# Minibinder variants against a lumazine-binding domain protein

This site on a lumazine-binding domain protein from Candidatus Hydrogenedentes sets acidic side chains, which are costly to strip of water, beside aromatic and aliphatic ones that gain from burial. A binder has to cover the nonpolar surface without stranding the charges. All structures and changes in binding described here come from computation, not experiment.

Target sequence: MKQAYYIAILSATVILFSGCATTGKGPSDEERIQMTLDQWSAGLVEQDMNKFLGTISESFKAGPAESKEALAEFIRQGIEAGYLDGAEVSREEAQYTLEESSCSVYPVDLMSNAGSVSVELRLTKEEGGWLVSGMEVDGL

Starting binder: SRRRRPLNPEERRRERQRLLERFRRRVEALKEEYRRNGGRMSGEERRELLEQLRKFEKWYELAQKFFA

Predicted starting complex, target first:
Amino acid sequence: MKQAYYIAILSATVILFSGCATTGKGPSDEERIQMTLDQWSAGLVEQDMNKFLGTISESFKAGPAESKEALAEFIRQGIEAGYLDGAEVSREEAQYTLEESSCSVYPVDLMSNAGSVSVELRLTKEEGGWLVSGMEVDGL
Amino acid sequence: SRRRRPLNPEERRRERQRLLERFRRRVEALKEEYRRNGGRMSGEERRELLEQLRKFEKWYELAQKFFA
Repeated sequence: MKQAYYIAILSATVILFSGCATTGKGPSDEERIQMTLDQWSAGLVEQDMNKFLGTISESFKAGPAESKEALAEFIRQGIEAGYLDGAEVSREEAQYTLEESSCSVYPVDLMSNAGSVSVELRLTKEEGGWLVSGMEVDGL
Repeated sequence: SRRRRPLNPEERRRERQRLLERFRRRVEALKEEYRRNGGRMSGEERRELLEQLRKFEKWYELAQKFFA
């Protein structure tokens, strides 16, 4: 006998989605912020520049003079140098300070084989959704 | 439990300087490895080390702008 027969008895699991019905209002601001942060994080973890940059506002600033283009080059060169190898992002301790059109998120922890850093992210509400518009580096 | 607070501007400047120093030390370590061992490396080993050094130096220059 080379094979064990596996009889999977599918119990009739009644999955009730009645509590999941949306009212048709679309995602809340909080939900949109989380979607942006998920994509931001996935872009870094997957080393996918298009996915990452899709979350960054054209008005992005980091420090006094750095733009979205500077951020893009910095991250691309970090990937090339191996600094994002094994990257993970954690927001488990993050606190959210939500205002009418902005949100600060801290801490956002980035870990990789090269080390760890914490950042504070600012998101701004724009026509198409919430985008990352600022970043301050905290270190460890 | 204790909550992490955002750093004030002075603390952020210090942490940014520590990060820049850490990156600088990595570049210097690669330069030292080339200086000490370059004559005993194969042509391919030398090329790979110099390429790695080029990548880290470029990244360090960007980090100086970004974290300044």

The 68-residue binder meets the target with an arginine-rich N-terminal loop and two helices. Each candidate is built on and compared with the template, the best design so far. Mutations are always in the binder.

## Candidate 1: L62->F + K65->L

In helix 2, L62 rests against target E73, F74 and Q77, while binder K65 grazes target E66. The pair ranks far worse and is dropped. No reliable bound pose emerges. A rigid phenyl ring may crowd the target helix, but the loss of the lysine could also be responsible.

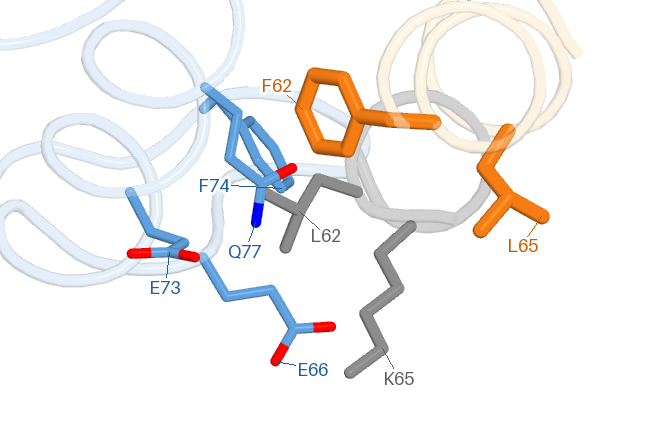
L62->F + K65->L near target E66, E73, F74 and Q77, with old side chains in gray, new ones in orange and target residues in blue. Here and below, any dashes link polar atoms that lie close in one sampled model; the discussion ignores those that don't recur across predictions.

## Candidate 2: E15->D

E15, in helix 1, lies against target D138 and G139. Shortening it leaves the ranking about the same, and the template is unchanged. The aspartate reaches only target G139. Either acid puts negative charge near a target carboxylate, which may be why there is little to choose between them.

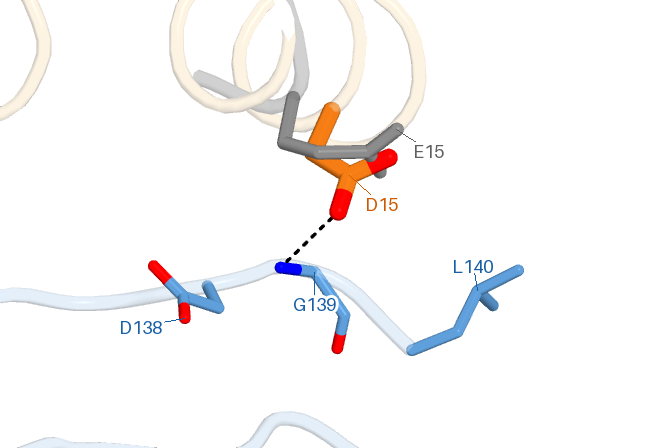
E15->D beside target D138, G139 and L140.

## Candidate 3: F67->I

Near the end of helix 2, F67 touches target F74 and V137. Isoleucine is predicted to leave binding essentially unchanged and is not adopted. It keeps the contact with target V137 and gives up F74, suggesting that an aromatic ring is dispensable here.

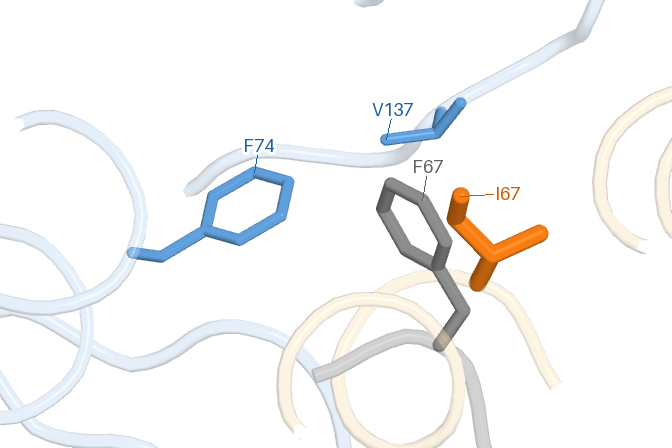
F67->I with target F74 and V137.

## Candidate 4: F23->D + A63->L

F23 in helix 1 leans on target Y83, and A63 in helix 2 sits against target F74. Together the mutations are predicted to destabilize the complex severely, so neither is kept. The binder cannot be placed with confidence. Aspartate may bury a charge at an aromatic contact, and leucine may overfill the alanine's space; either could account for the loss.

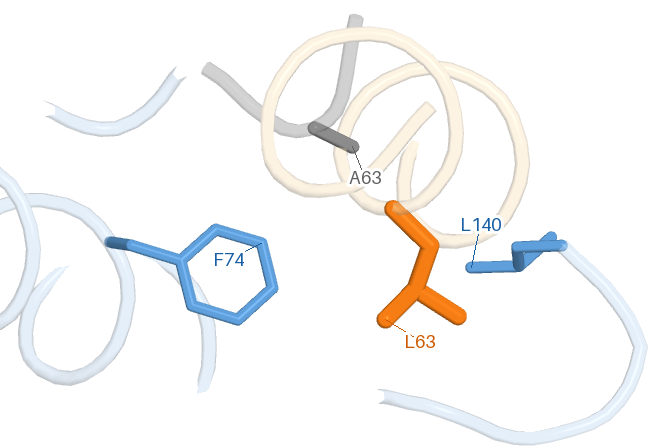
A63->L with target F74 and L140.

## Candidate 5: E15->I

The glutamate against target D138 and G139 now becomes a branched hydrocarbon. This is predicted to strengthen binding greatly, and the candidate becomes the template.

I15 keeps those neighbors and adds target V137. Along helix 1, binder R18 gains target L140 and binder L19 gains target V137 and L140, although the backbone hydrogen bond from binder R5 to target Y106 is lost. Removing an acid beside an acid probably relieves repulsion, while the new nonpolar surface lets the helix settle onto the target's C-terminal stretch.

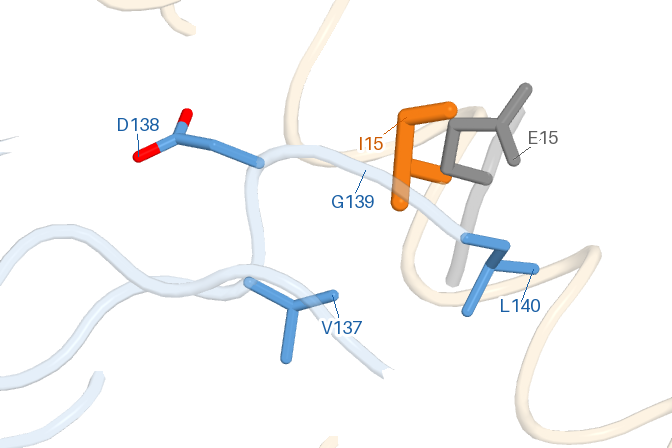
E15->I alongside target V137, D138, G139 and L140.

## Candidate 6: R12->H

R12 in helix 1 forms salt bridges with target E120 and D138 and also contacts target E136. With histidine the design ranks far worse, and arginine stays. There is no dependable pose to inspect, but a shorter, mostly neutral side chain is unlikely to bridge this cluster of carboxylates.

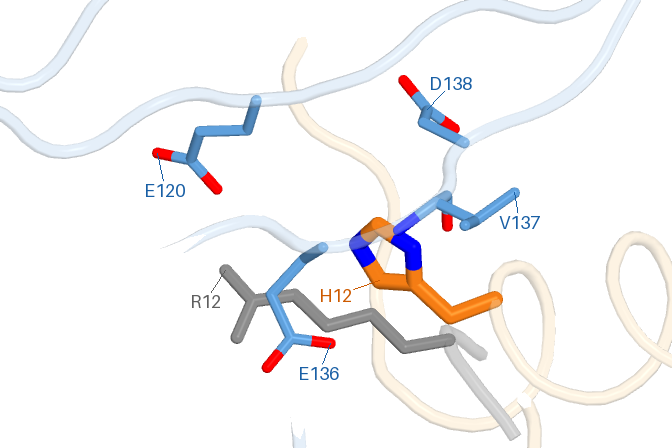
R12->H among target E120, E136, V137 and D138.

## Candidate 7: I15->W

Tryptophan replaces the isoleucine that covers target V137, D138 and G139. The change is predicted to weaken binding, so the template keeps I15.

The indole holds these contacts and extends to target V117, and binder R4 and R5 gain hydrogen bonds to target S118 and Y106, respectively. However, binder R12 loses its salt bridge to target E120, binder R18 leaves target L140, and binder L19 leaves target V137. The bulky ring seems to win its extra reach by displacing its neighbors in the helix.

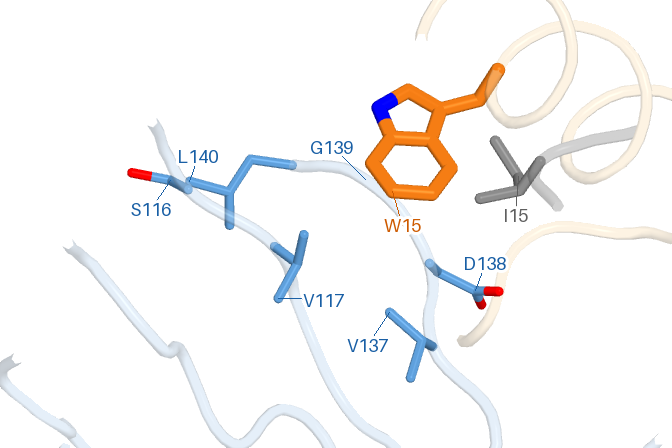
I15->W with target V117, V137, D138, G139 and L140.

## Candidate 8: R4->Q + K65->Y

In this template, loop residue R4 only brushes target Q95, and K65 in helix 2 hardly reaches target E66. The candidate ranks much worse and is set aside. It yields no trustworthy pose, and such faint contacts do not explain the drop. Both mutations remove positive charge, which may lessen long-range attraction to the acidic target.

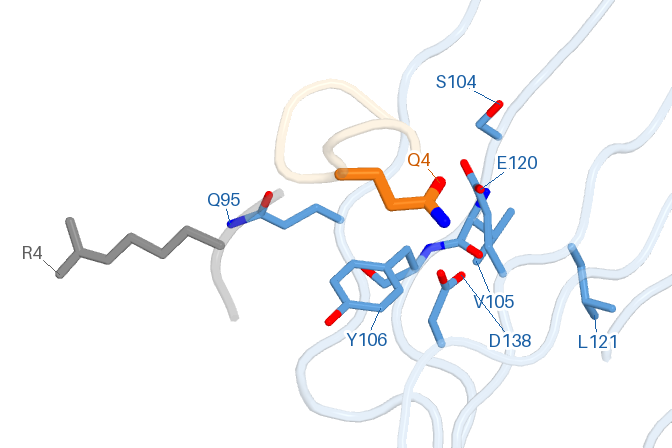
R4->Q, laid onto the template's pose, near target Q95, Y106, E120 and D138.

## Candidate 9: F23->Y

This mutation adds a hydroxyl to the helix 1 ring that touches target Y83. It is predicted to destabilize the complex greatly, and F23 remains. No convincing bound arrangement is found. Possibly the ring tip sits where a hydroxyl has neither room nor a hydrogen-bond partner.

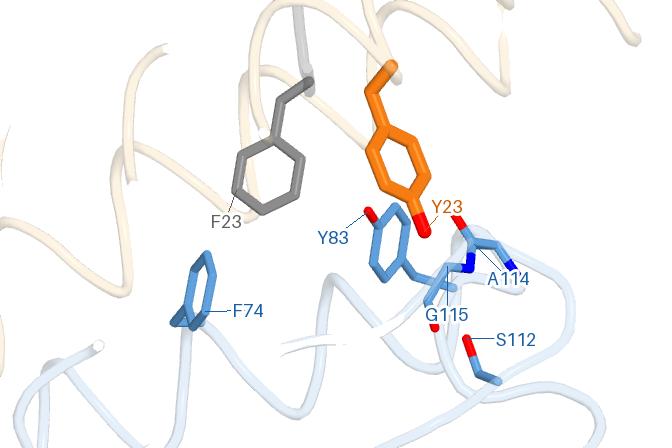
F23->Y, placed on the template's pose, with target F74, Y83, A114 and G115.

## Candidate 10: R12->Y

Tyrosine takes the place of the arginine that pairs with target E120 and D138 and lies against target E136. Binding is predicted to weaken sharply, and the template stands. The pose is too uncertain to give contacts. Since histidine fares similarly, the position probably needs positive charge on a long side chain, which neither ring supplies.

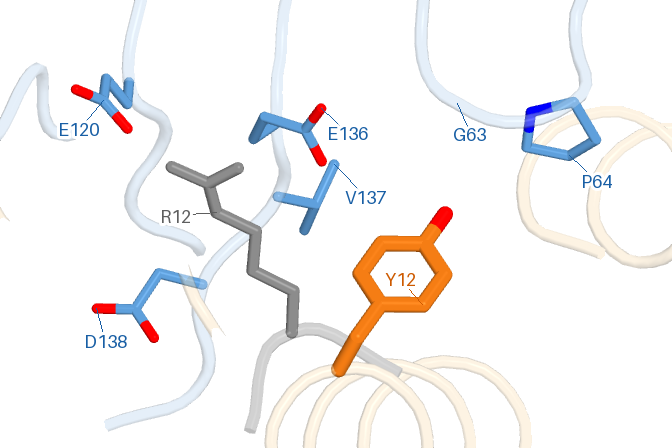
R12->Y near target P64, E120, E136 and D138.

## Candidate 11: L62->V + F67->L

Both side chains shrink in helix 2, where L62 meets target E73, F74 and Q77, and binder F67 meets target F74 and V137. The combination ranks better and is carried forward as the template.

V62 retains the leucine's partners, whereas L67 only skims target E66, F74 and V137. Binder W59 picks up target A81, and binder F66 loses target A62. Less bulk may let helix 2 seat more comfortably, though the gain cannot be assigned to either mutation alone.

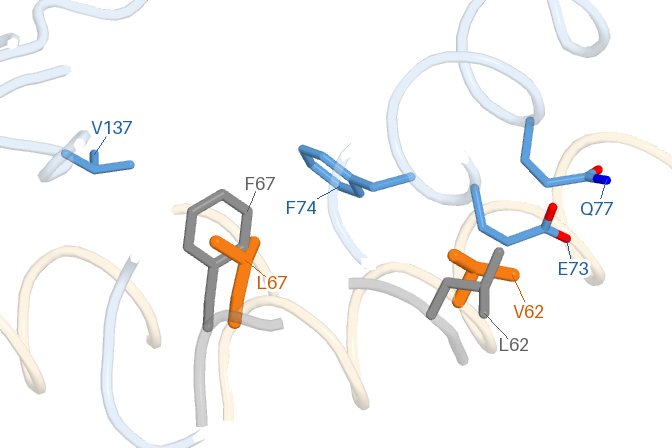
L62->V + F67->L against target E73, F74, Q77 and V137.

## Candidate 12: F23->Y

Tyrosine is tried on a template in which F23 contacts both F74 and Y83 of the target. The result ranks far worse and is discarded.

The binder shifts, leaving Y23 in marginal contact with target G115 and S116. Binder L7 and I15 come away from target D138, and binder R2 loses its hydrogen bond to target S118. This supports the inference that the hydroxyl does not fit among the target's aromatic rings and that moving it out disturbs distant contacts.

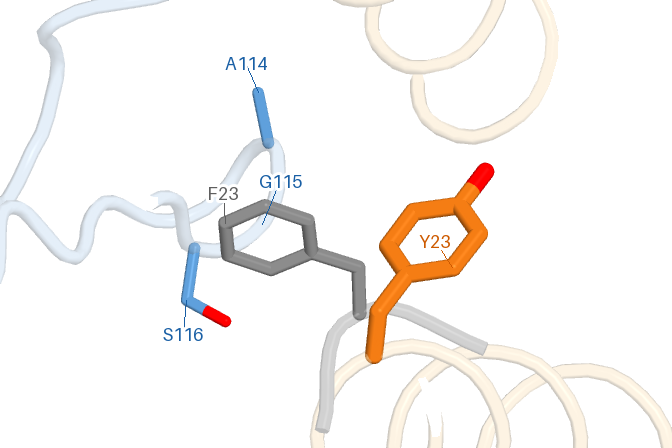
F23->Y near target A114, G115 and S116, with the old binder laid onto the new pose.

## Candidate 13: V62->N

The valine against target E73, F74 and Q77 becomes a polar amide of similar size. Asparagine is predicted to destabilize the complex heavily, so V62 is retained.

N62 scarcely touches those residues, the pose moves, and binder R2 loses its packing with target P107, salt bridge to target D109 and hydrogen bond to target S118. The patch likely presents a ring and the carbon stems of polar side chains, poor compensation for an amide's lost water.

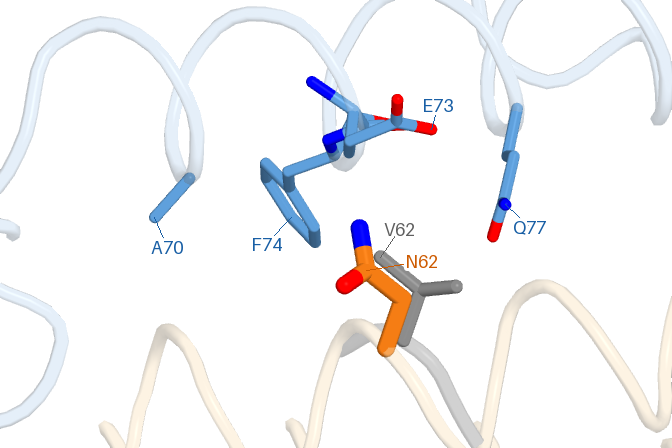
V62->N facing target A70, E73, F74 and Q77.

## Candidate 14: S1->Q + V62->L

S1, at the tip of the loop, has no lasting contact with the target, while V62 sits on target E73, F74 and Q77. Much weaker binding is predicted for this pair, and neither mutation is taken up.

Q1 stays free, and L62 touches what valine did. Binder R4, I15 and F66 gain target P107, G139 and A62, respectively, but binder R2 lets go of target P107, D109 and S118. The longer leucine may alter how the binder sits, although a glutamine next to binder R2 could also disturb the loop.

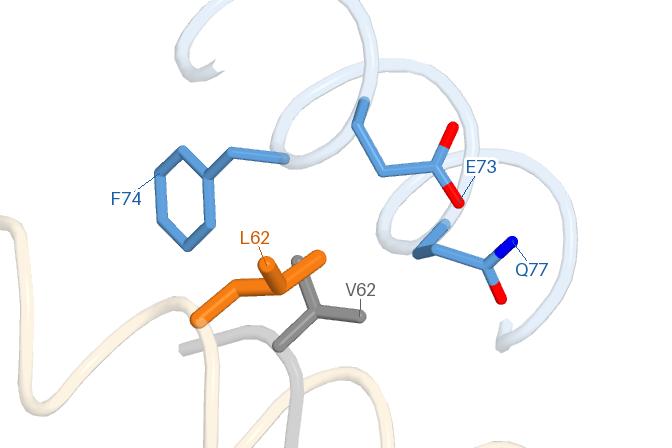
V62->L with target E73, F74 and Q77.

## Candidate 15: W59->F

W59 in helix 2 spreads across target F74, Q77, G78, A81 and Y83. Phenylalanine is predicted to stabilize the complex and enters the template.

The smaller ring reaches the same residues. Binder P6 gains target Y106, binder I15 regains target G139, and binder L7 makes a backbone hydrogen bond to target D138, while binder R2 loses its bond to target S118. A phenyl ring may fit the shallow space over the glycine more easily than an indole, letting the rest of the binder settle.

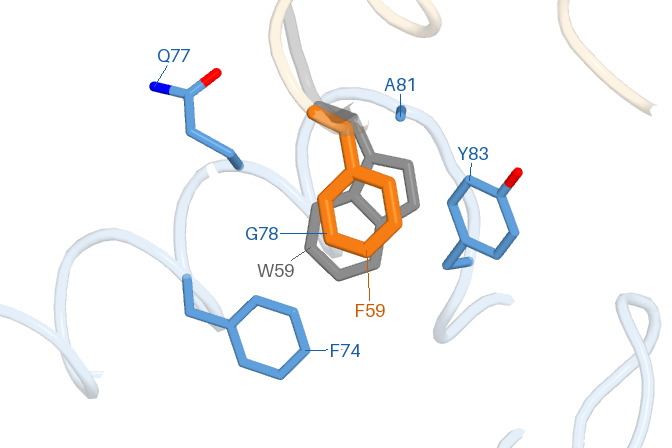
W59->F over target F74, Q77, G78, A81 and Y83.

## Candidate 16: L7->P

Loop residue L7 rests on target D138 and hydrogen-bonds to it through the backbone. Proline ranks about level with the template, which keeps leucine. P7 still touches the aspartate but lacks the hydrogen bond, consistent with having no backbone NH. Binder R16 replaces binder L19 against target V137. A stiffer loop may offset the missing bond.

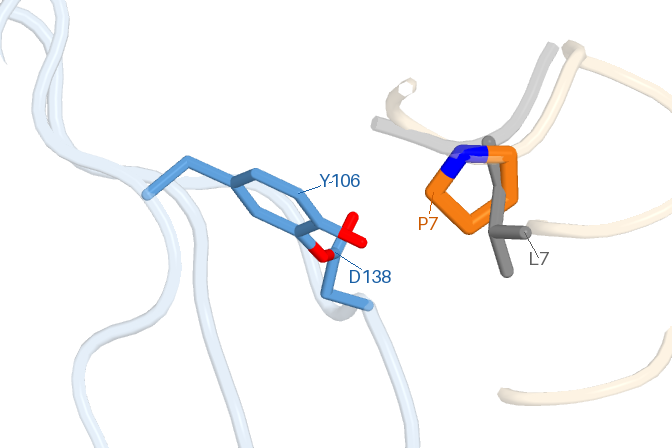
L7->P beside target Y106 and D138.

## Candidate 17: R5->T + F66->K

R5 in the loop makes glancing contact with target Y106 and D138, while F66 in helix 2 nestles among target A70, L71, F74 and M135. This candidate ranks far worse, leaving the template as it is. No pose is modelled with confidence. Putting lysine's charge in a hydrophobic pocket is the likelier cause, though the arginine's share is not isolated.

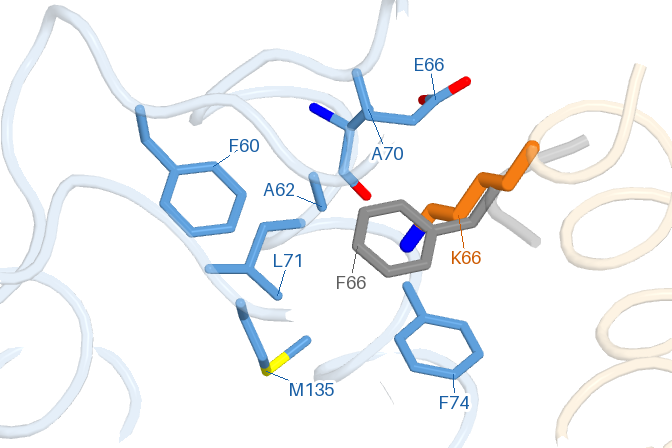
F66->K, overlaid on the template's pose, among target F60, A70, L71, F74 and M135.

## The resulting design

The best design overall is candidate 15, which carries E15->I + W59->F + L62->V + F67->L. It ranks far better than the start, and its interface is predicted with confidence.

Final sequence: SRRRRPLNPEERRRIRQRLLERFRRRVEALKEEYRRNGGRMSGEERRELLEQLRKFEKFYEVAQKFLA

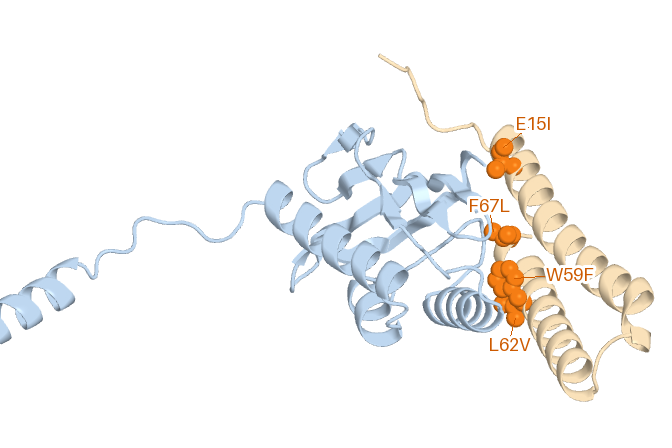
The whole final complex, with the target in pale blue, the binder in pale orange and side chains that differ from the start as orange spheres.

## What this target wants from a binder

Along the target's strands, the predictions favor positive charge facing the acids. Binder R12 bridges target E120 and D138, and in the final model binder R2 and R4 pair with target E93 and D109, respectively. Binder position 15 does best with a medium-sized hydrophobe, isoleucine, while binder L19 covers target V137 and L140.

Around target F74 and Y83, they favor closely fitted nonpolar side chains: phenylalanine at binder positions 23 and 59, and valine at 62. Binder A63 and F66 also look worth keeping, though each is changed only as part of a pair. Binder positions 7 and 67 appear more forgiving.

The predictions argue against an acid or tryptophan at binder position 15, histidine or tyrosine at 12, a hydroxyl on the ring at 23 and an amide at 62. Less directly, paired mutations warn against extra bulk at 62 or 63, charge at 23 or 66, and stripping basic residues from the edge of the interface.